# A nanobody against the death effector domain of human caspase-10

Target, the caspase-10 death effector domain: SFREKLLIIDSNLGVQDVENLKFLCIGLVPNKKLEKSSSASDVFEHLLAEDLLSEEDPFFLAELLYIIRQKKLLQHLNC

Starting nanobody: QVQLQESGGGLVQPGGSLRLSCAASGFTISDHWMYWVRQAPEKGLEWVSTITMFGGRTYYADSVKGRFTVSRDNAKNTLYLQMNSLKPEDAAQYYCAKIGESPDQLSFIYRGQGTQVTVSS

The two are predicted to dock like this:
Amino acid sequence: SFREKLLIIDSNLGVQDVENLKFLCIGLVPNKKLEKSSSASDVFEHLLAEDLLSEEDPFFLAELLYIIRQKKLLQHLNC
Amino acid sequence: QVQLQESGGGLVQPGGSLRLSCAASGFTISDHWMYWVRQAPEKGLEWVSTITMFGGRTYYADSVKGRFTVSRDNAKNTLYLQMNSLKPEDAAQYYCAKIGESPDQLSFIYRGQGTQVTVSS
Repeated sequence: SFREKLLIIDSNLGVQDVENLKFLCIGLVPNKKLEKSSSASDVFEHLLAEDLLSEEDPFFLAELLYIIRQKKLLQHLNC
Repeated sequence: QVQLQESGGGLVQPGGSLRLSCAASGFTISDHWMYWVRQAPEKGLEWVSTITMFGGRTYYADSVKGRFTVSRDNAKNTLYLQMNSLKPEDAAQYYCAKIGESPDQLSFIYRGQGTQVTVSS
């Protein structure tokens, strides 16, 4: 499932990757929610909630992964 | 070398409009996420707008949605911010920004000197 693919992506991201994702999402996800996020999965759930991420439209996340030098993880997205 | 130069700021009445420009050199603007951020006196840096590289998707702070439009002209390597229905709370120094290329240096490290927007009756 799509959620399983997101979990695989999360499992390949470290602490610095998560902080970089949170930085890139400043303003796009409410700051209070970002401050409480400790994993990439937390960030992904907020992206889903903000309609910035879906199985049919993964491009925002794909660009995030590209920016943080995790291009290999794009293989798990339909793009 | 990466350089950004903002222009187009000025004094405008509430409800007025301004168009900010950001001339970029040393990189291709469409290959990067580009940002508009602003800083009012005695306040921290506030995110205003983002335009992505693929597809050119645009995103806005809630405080400016429906009033501001970010765009770019790839032939001129220039980023724009069209600001309509300006309010006193929009008064700030406006910067365009590009983030660093290294993951351990993600910040608005590349920005110009800014352009001042003043809104007063």

Residues are numbered sequentially along each chain, not by an antibody scheme. All structures and binding outcomes were predicted by computation, and none was measured.

The target site was largely helical, with a hydrophobic patch (F23, L24, L28, F60, L64, I67) bordered by polar N20, D57, E63 and R69. The binder covered the patch with W33 from CDR1, framework W47, Y59 from CDR2, and I99 and L106 from CDR3. Its CDR2 also engaged both acidic residues.

## CDR2 and the hydrophobic patch

The first mutant changed R to V at position 57, where the arginine formed a salt bridge with target D57. It ranked lower than the start. Its binding geometry could not be established, but losing the charge pair was a plausible cause.

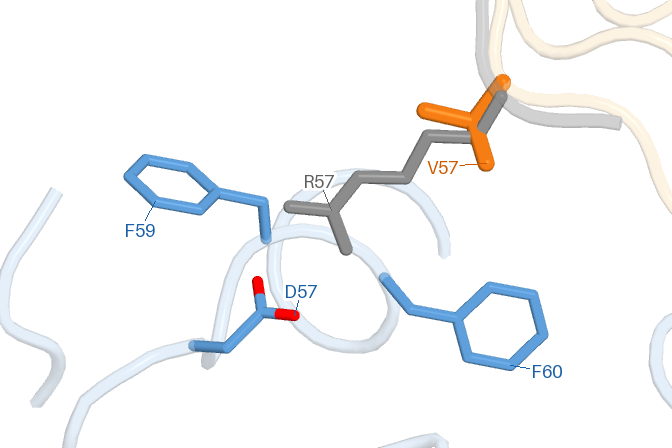
R to V at position 57, with the old side chain gray, the new one orange, and target D57, F59 and F60 blue. Here and below, any dashes link polar atoms that lie close in one sampled model; some don't hold up in repeat predictions, and the text doesn't count them.

W to Y at position 33 replaced an indole that lay against target F60, E63, L64 and I67 and hydrogen-bonded to E63. The modelled interaction became far weaker. No reliable placement emerged; tyrosine probably could not reproduce the indole's breadth and bonding geometry.

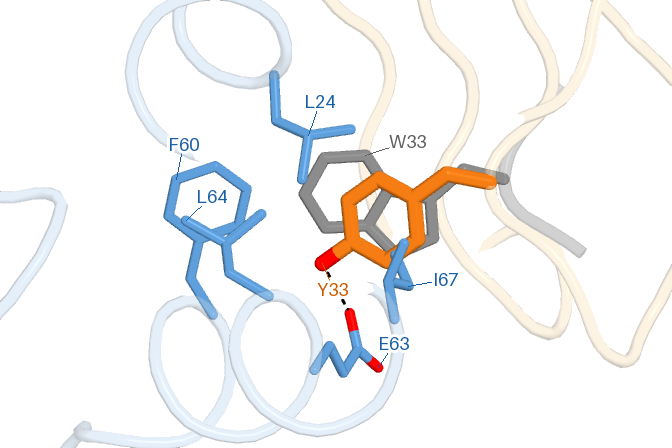
W to Y at position 33, with target L24, F60, E63, L64 and I67.

F to K at position 54 altered a residue that rested against target E63 and bonded to it through the backbone. The calculation strongly disfavored this mutant. Although lysine might seem a natural partner for glutamate, the complex was too uncertain to show what had happened.

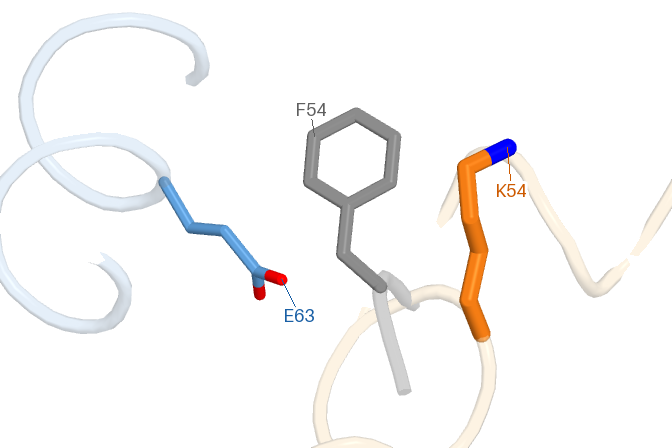
F to K at position 54, beside target E63.

W to M at position 33 exchanged the indole on the target's hydrophobic patch for a flexible chain. This mutant was expected to be a weaker binder. Its orientation was unresolved, but together with the tyrosine result it suggested that neither hydrophobicity nor aromaticity alone could stand in for tryptophan.

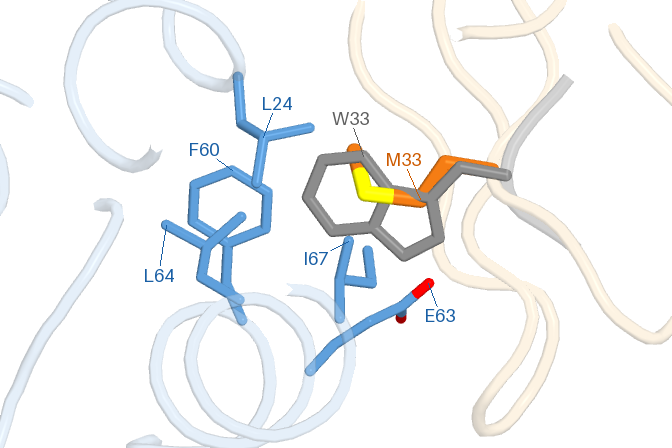
W to M at position 33, with target L24, F60, E63, L64 and I67.

The next mutant combined F to G at position 54 with I to D at position 99, residues that touched target E63 and F23, respectively. It ranked far lower and yielded no dependable structure. A looser CDR2 or a charge beside the hydrophobic patch could have been responsible.

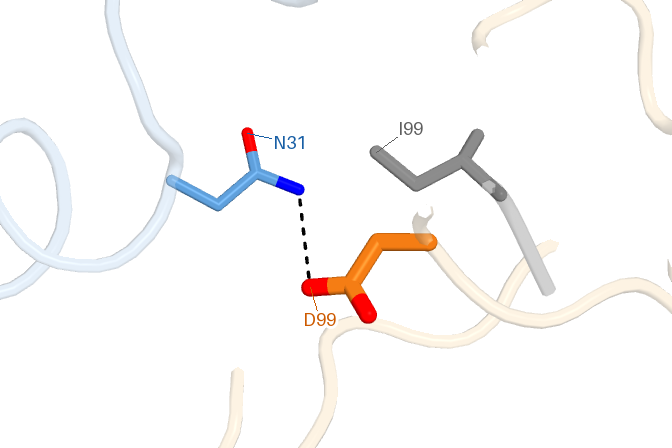
I to D at position 99, with target N31 and the old binder laid onto the new pose.

## The polar margins

G to R at position 55 came with Q to K at position 105; neither original residue had a persistent target contact. The modelled interaction grew stronger, and this mutant became the running best. R55 lay against target F59 and made a backbone hydrogen bond to target E63, while K105 grazed target Q16 and N20. Binder P103 lost its backbone bond to target N20. The new contacts or added positive charge near an acidic surface may have helped, but neither substitution was tested alone.

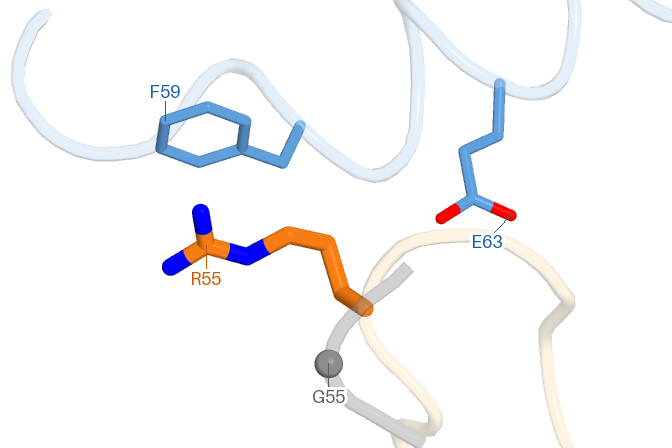
G to R at position 55, with target F59 and E63.

R to Y at position 57 and K to Y at position 105 replaced an arginine engaging target D57 and F59 and a lysine skimming target Q16 and N20. The pair ranked far below the running best. Y57 hydrogen-bonded to target D57, while Y105 bonded to target N20 and met F23 and L24. However, the salt bridge was gone, and binder L106 lost its backbone bond to target N20 and its contact with L24. These losses probably outweighed the gains.

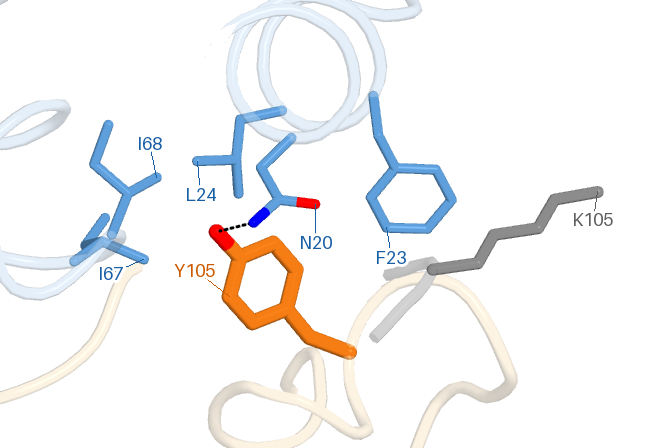
K to Y at position 105, with target N20, F23, L24, I67 and I68 and the old binder superposed on the new pose.

F to S at position 54 accompanied R to E at position 55. F54 had touched target E63 and Y66, R55 had touched target F59, and both backbones bonded to E63. A much weaker binder was predicted. Both new residues met target F59, but only S54 kept the backbone bond. Repulsion between E55 and the target's acids may have compounded the loss of the ring.

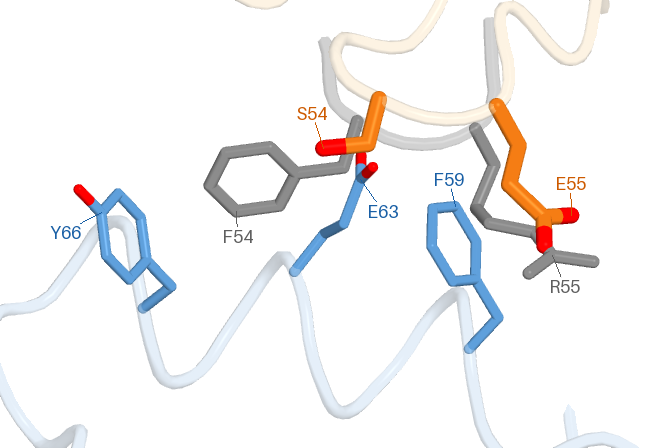
F to S at position 54 and R to E at position 55, with target F59, E63 and Y66.

## CDR3 and its neighbors

E to Y at position 101 changed a residue with no lasting hold on the target. The calculation favored the mutant, which became the running best. Y101 hydrogen-bonded to the backbone of target I67 and leaned on target R69, plausibly because tyrosine offers both a donor and a flat surface for arginine. Binder D104 gained a backbone bond to target N20, although M53 and F54 lost contact with target I67 and Y66, respectively.

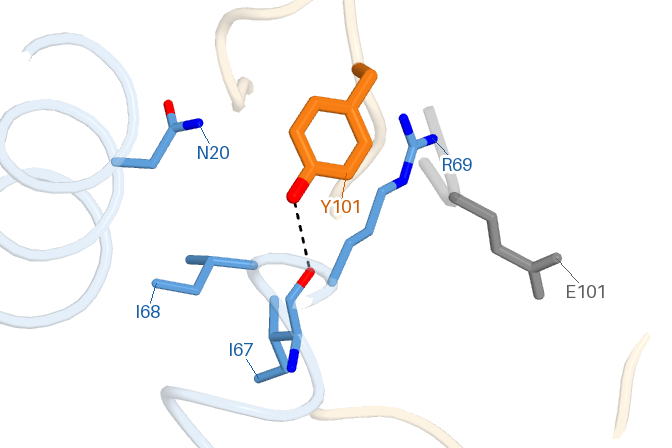
E to Y at position 101, with target N20, I67, I68 and R69 and the old binder overlaid on the new pose.

T to A at position 28, which had no regular partner, was paired with Y to F at position 101, which engaged target I67 and R69. The ranking was essentially unchanged, and the running best stayed. A28 remained unengaged, while F101 lacked the hydrogen bond but contacted target I68 and R69. The ring may have mattered more than the hydroxyl, though a new salt bridge from binder R55 to target D57 could have compensated.

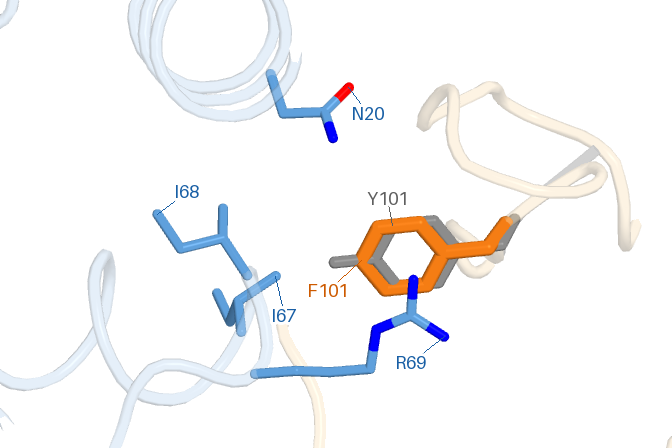
Y to F at position 101, with target N20, I67, I68 and R69.

Y to N at position 101 put a small amide in place of the ring beside target I67 and R69. The modelled interaction weakened. N101 only brushed target R69 and made no bond to I67, supporting the inference that this position needed an aromatic ring's reach and surface.

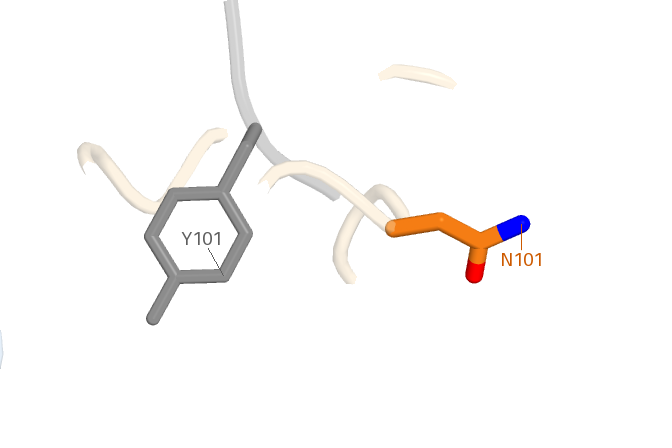
Y to N at position 101, with the old binder laid onto the new pose and no target residue close enough to draw.

F to L at position 108 trimmed a side chain resting on target F23. This mutant ranked slightly higher and became the running best. L108 kept that contact, while binder I99 shifted from target F23 to L24. The smaller residue perhaps let neighboring hydrophobic groups settle more comfortably.

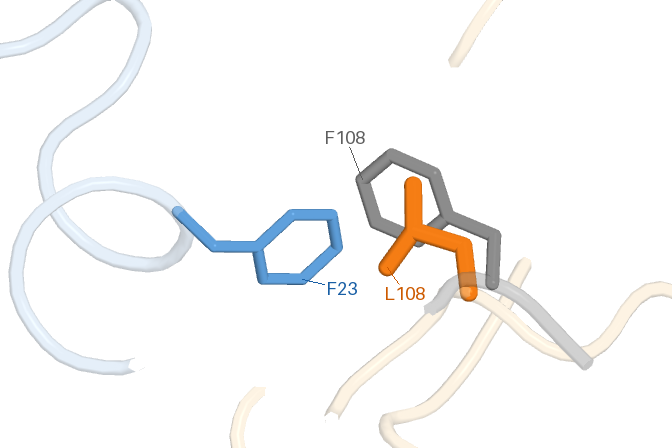
F to L at position 108, beside target F23.

K to L at position 105 removed the charge from a residue lying against target Q16. Predicted binding was about the same, and the substitution was not kept. Leucine also reached Q16, suggesting that this contact did not depend on charge.

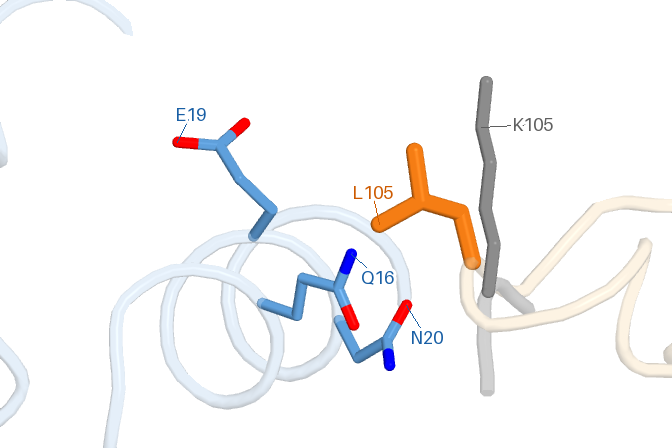
K to L at position 105, with target Q16, E19 and N20.

R to T at position 55 was combined with L to H at position 106. R55 had engaged target F59 and E63; L106 had covered target N20, F23 and L24, with a backbone bond to N20. The calculation disfavored the pair. T55 preserved its predecessor's contacts and added a hydrogen bond to target E63, whereas H106 left the patch to bond with target Q16. Binder Y101 also lost its bond to target I67. The histidine seemed the likelier cause, although it was not isolated.

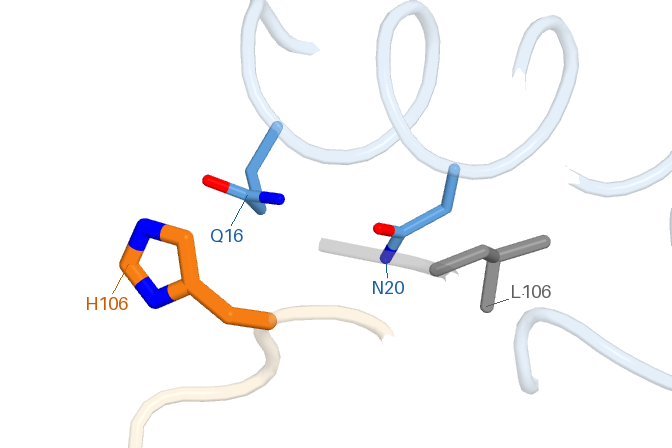
L to H at position 106, with target Q16 and N20 and the old binder superposed on the new pose.

S to W at position 107 enlarged a residue in glancing contact with target F23. The mutant ranked about level with the running best and was not retained. Tryptophan also merely grazed F23, so its bulk apparently added little useful surface.

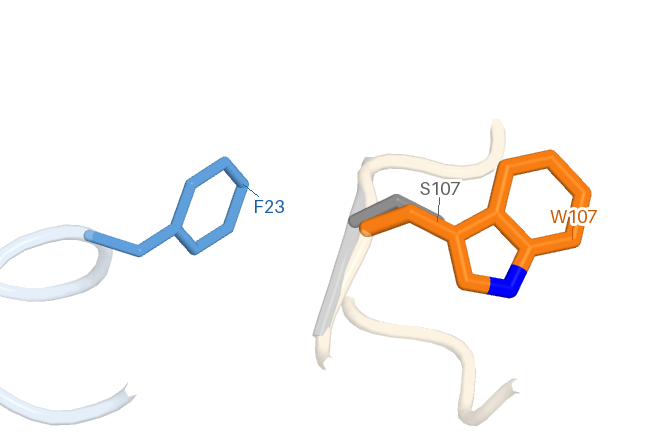
S to W at position 107, near target F23.

## The CDR2 turn at target E63

F to G at position 54, this time alone, stripped the ring from a residue that touched and backbone-bonded to target E63. The modelled interaction became much weaker. No trustworthy arrangement was found; glycine may have made the turn too flexible to present its backbone to the carboxylate.

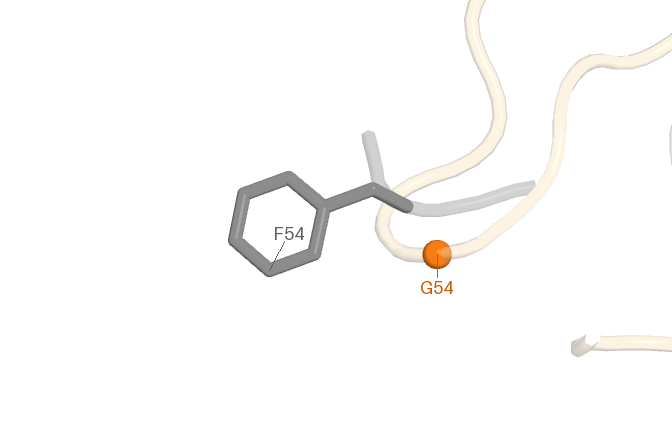
F to G at position 54, with the old binder overlaid on the new pose and no target residue near enough to draw.

Y to I at position 35, which lightly touched target L24, came with F to K at position 54, beside target E63. The ranking hardly moved, and neither was kept. I35 had no consistent contact, and K54 only skimmed E63, without the backbone bond. The contacts did not explain why lysine was tolerated here but not in the starting design; I35 or the substitutions already retained may have cushioned it.

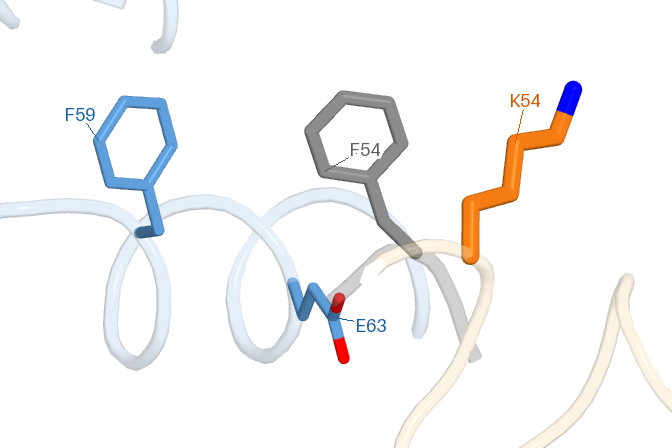
F to K at position 54, with target F59 and E63.

F to G at position 54 was then joined by D to Y at position 104. The original backbones bonded to target E63 and N20, respectively. This mutant was expected to bind more weakly than the running best. Y104 kept its bond and reached target Q16, but G54 disengaged, and binder M53 lost its backbone bond to target E63, again consistent with a loosened turn.

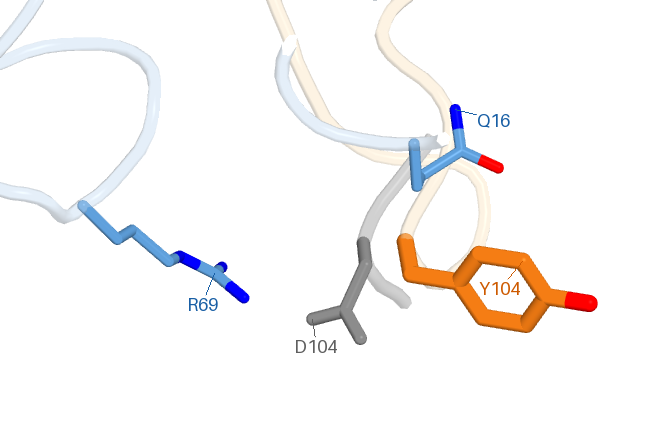
D to Y at position 104, with target Q16 and R69.

R to Y at position 55 replaced the arginine that touched target F59 and backbone-bonded to target E63. The calculation showed no clear preference, so arginine stayed. Y55 maintained both interactions and also lay against E63, suggesting that positive charge was dispensable here.

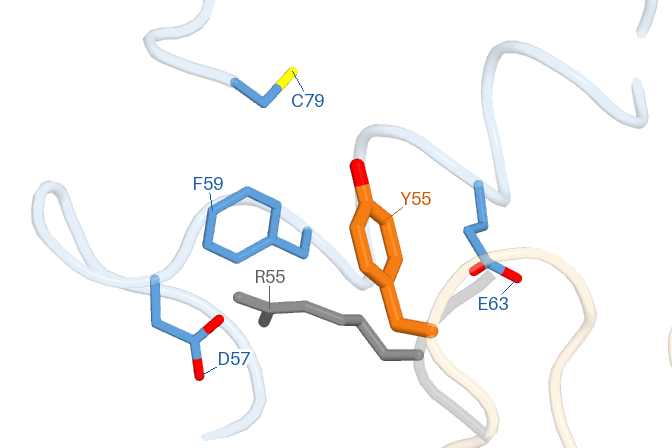
R to Y at position 55, with target D57, F59, E63 and C79.

## The whole interface

The overall best design carried G to R at position 55, E to Y at position 101, Q to K at position 105 and F to L at position 108. It was expected to be a far stronger binder than the start, and its interface was modelled with confidence.

Final sequence: QVQLQESGGGLVQPGGSLRLSCAASGFTISDHWMYWVRQAPEKGLEWVSTITMFRGRTYYADSVKGRFTVSRDNAKNTLYLQMNSLKPEDAAQYYCAKIGYSPDKLSLIYRGQGTQVTVSS

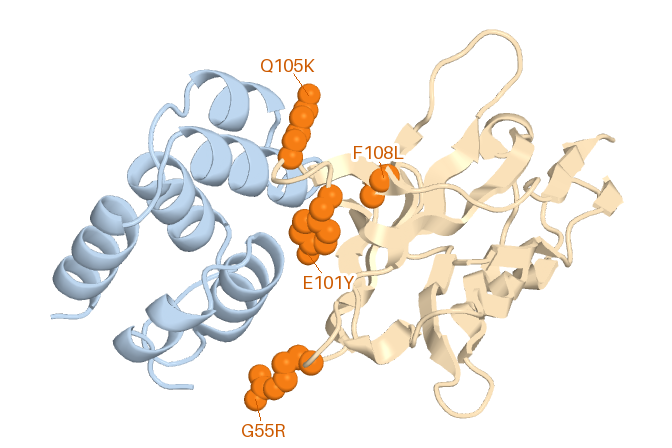
The final complex, with the target pale blue, the binder pale orange and side chains differing from the start as orange spheres.

The predictions favored a hydrophobic center built on binder W33, with aliphatic residues at 99, 106 and, by a slight margin, 108 around target F23 and L24. Binder W47 and Y59 extended this surface but were never varied. At the acidic margin, the favored arrangement paired binder R57 with target D57 and offered the backbone of positions 53 to 55 to target E63, with phenylalanine the most dependable residue at 54. Beside target R69, the predictions favored an aromatic ring at 101.

There was latitude at binder positions 55 (arginine or tyrosine), 105 (lysine or leucine) and 107 (serine or tryptophan). The calculations argued against shrinking W33, removing the charge at 57, and placing glycine at 54 or asparagine at 101. Acids at 55 or 99 and histidine at 106 also looked worth avoiding, although that evidence came only from paired substitutions.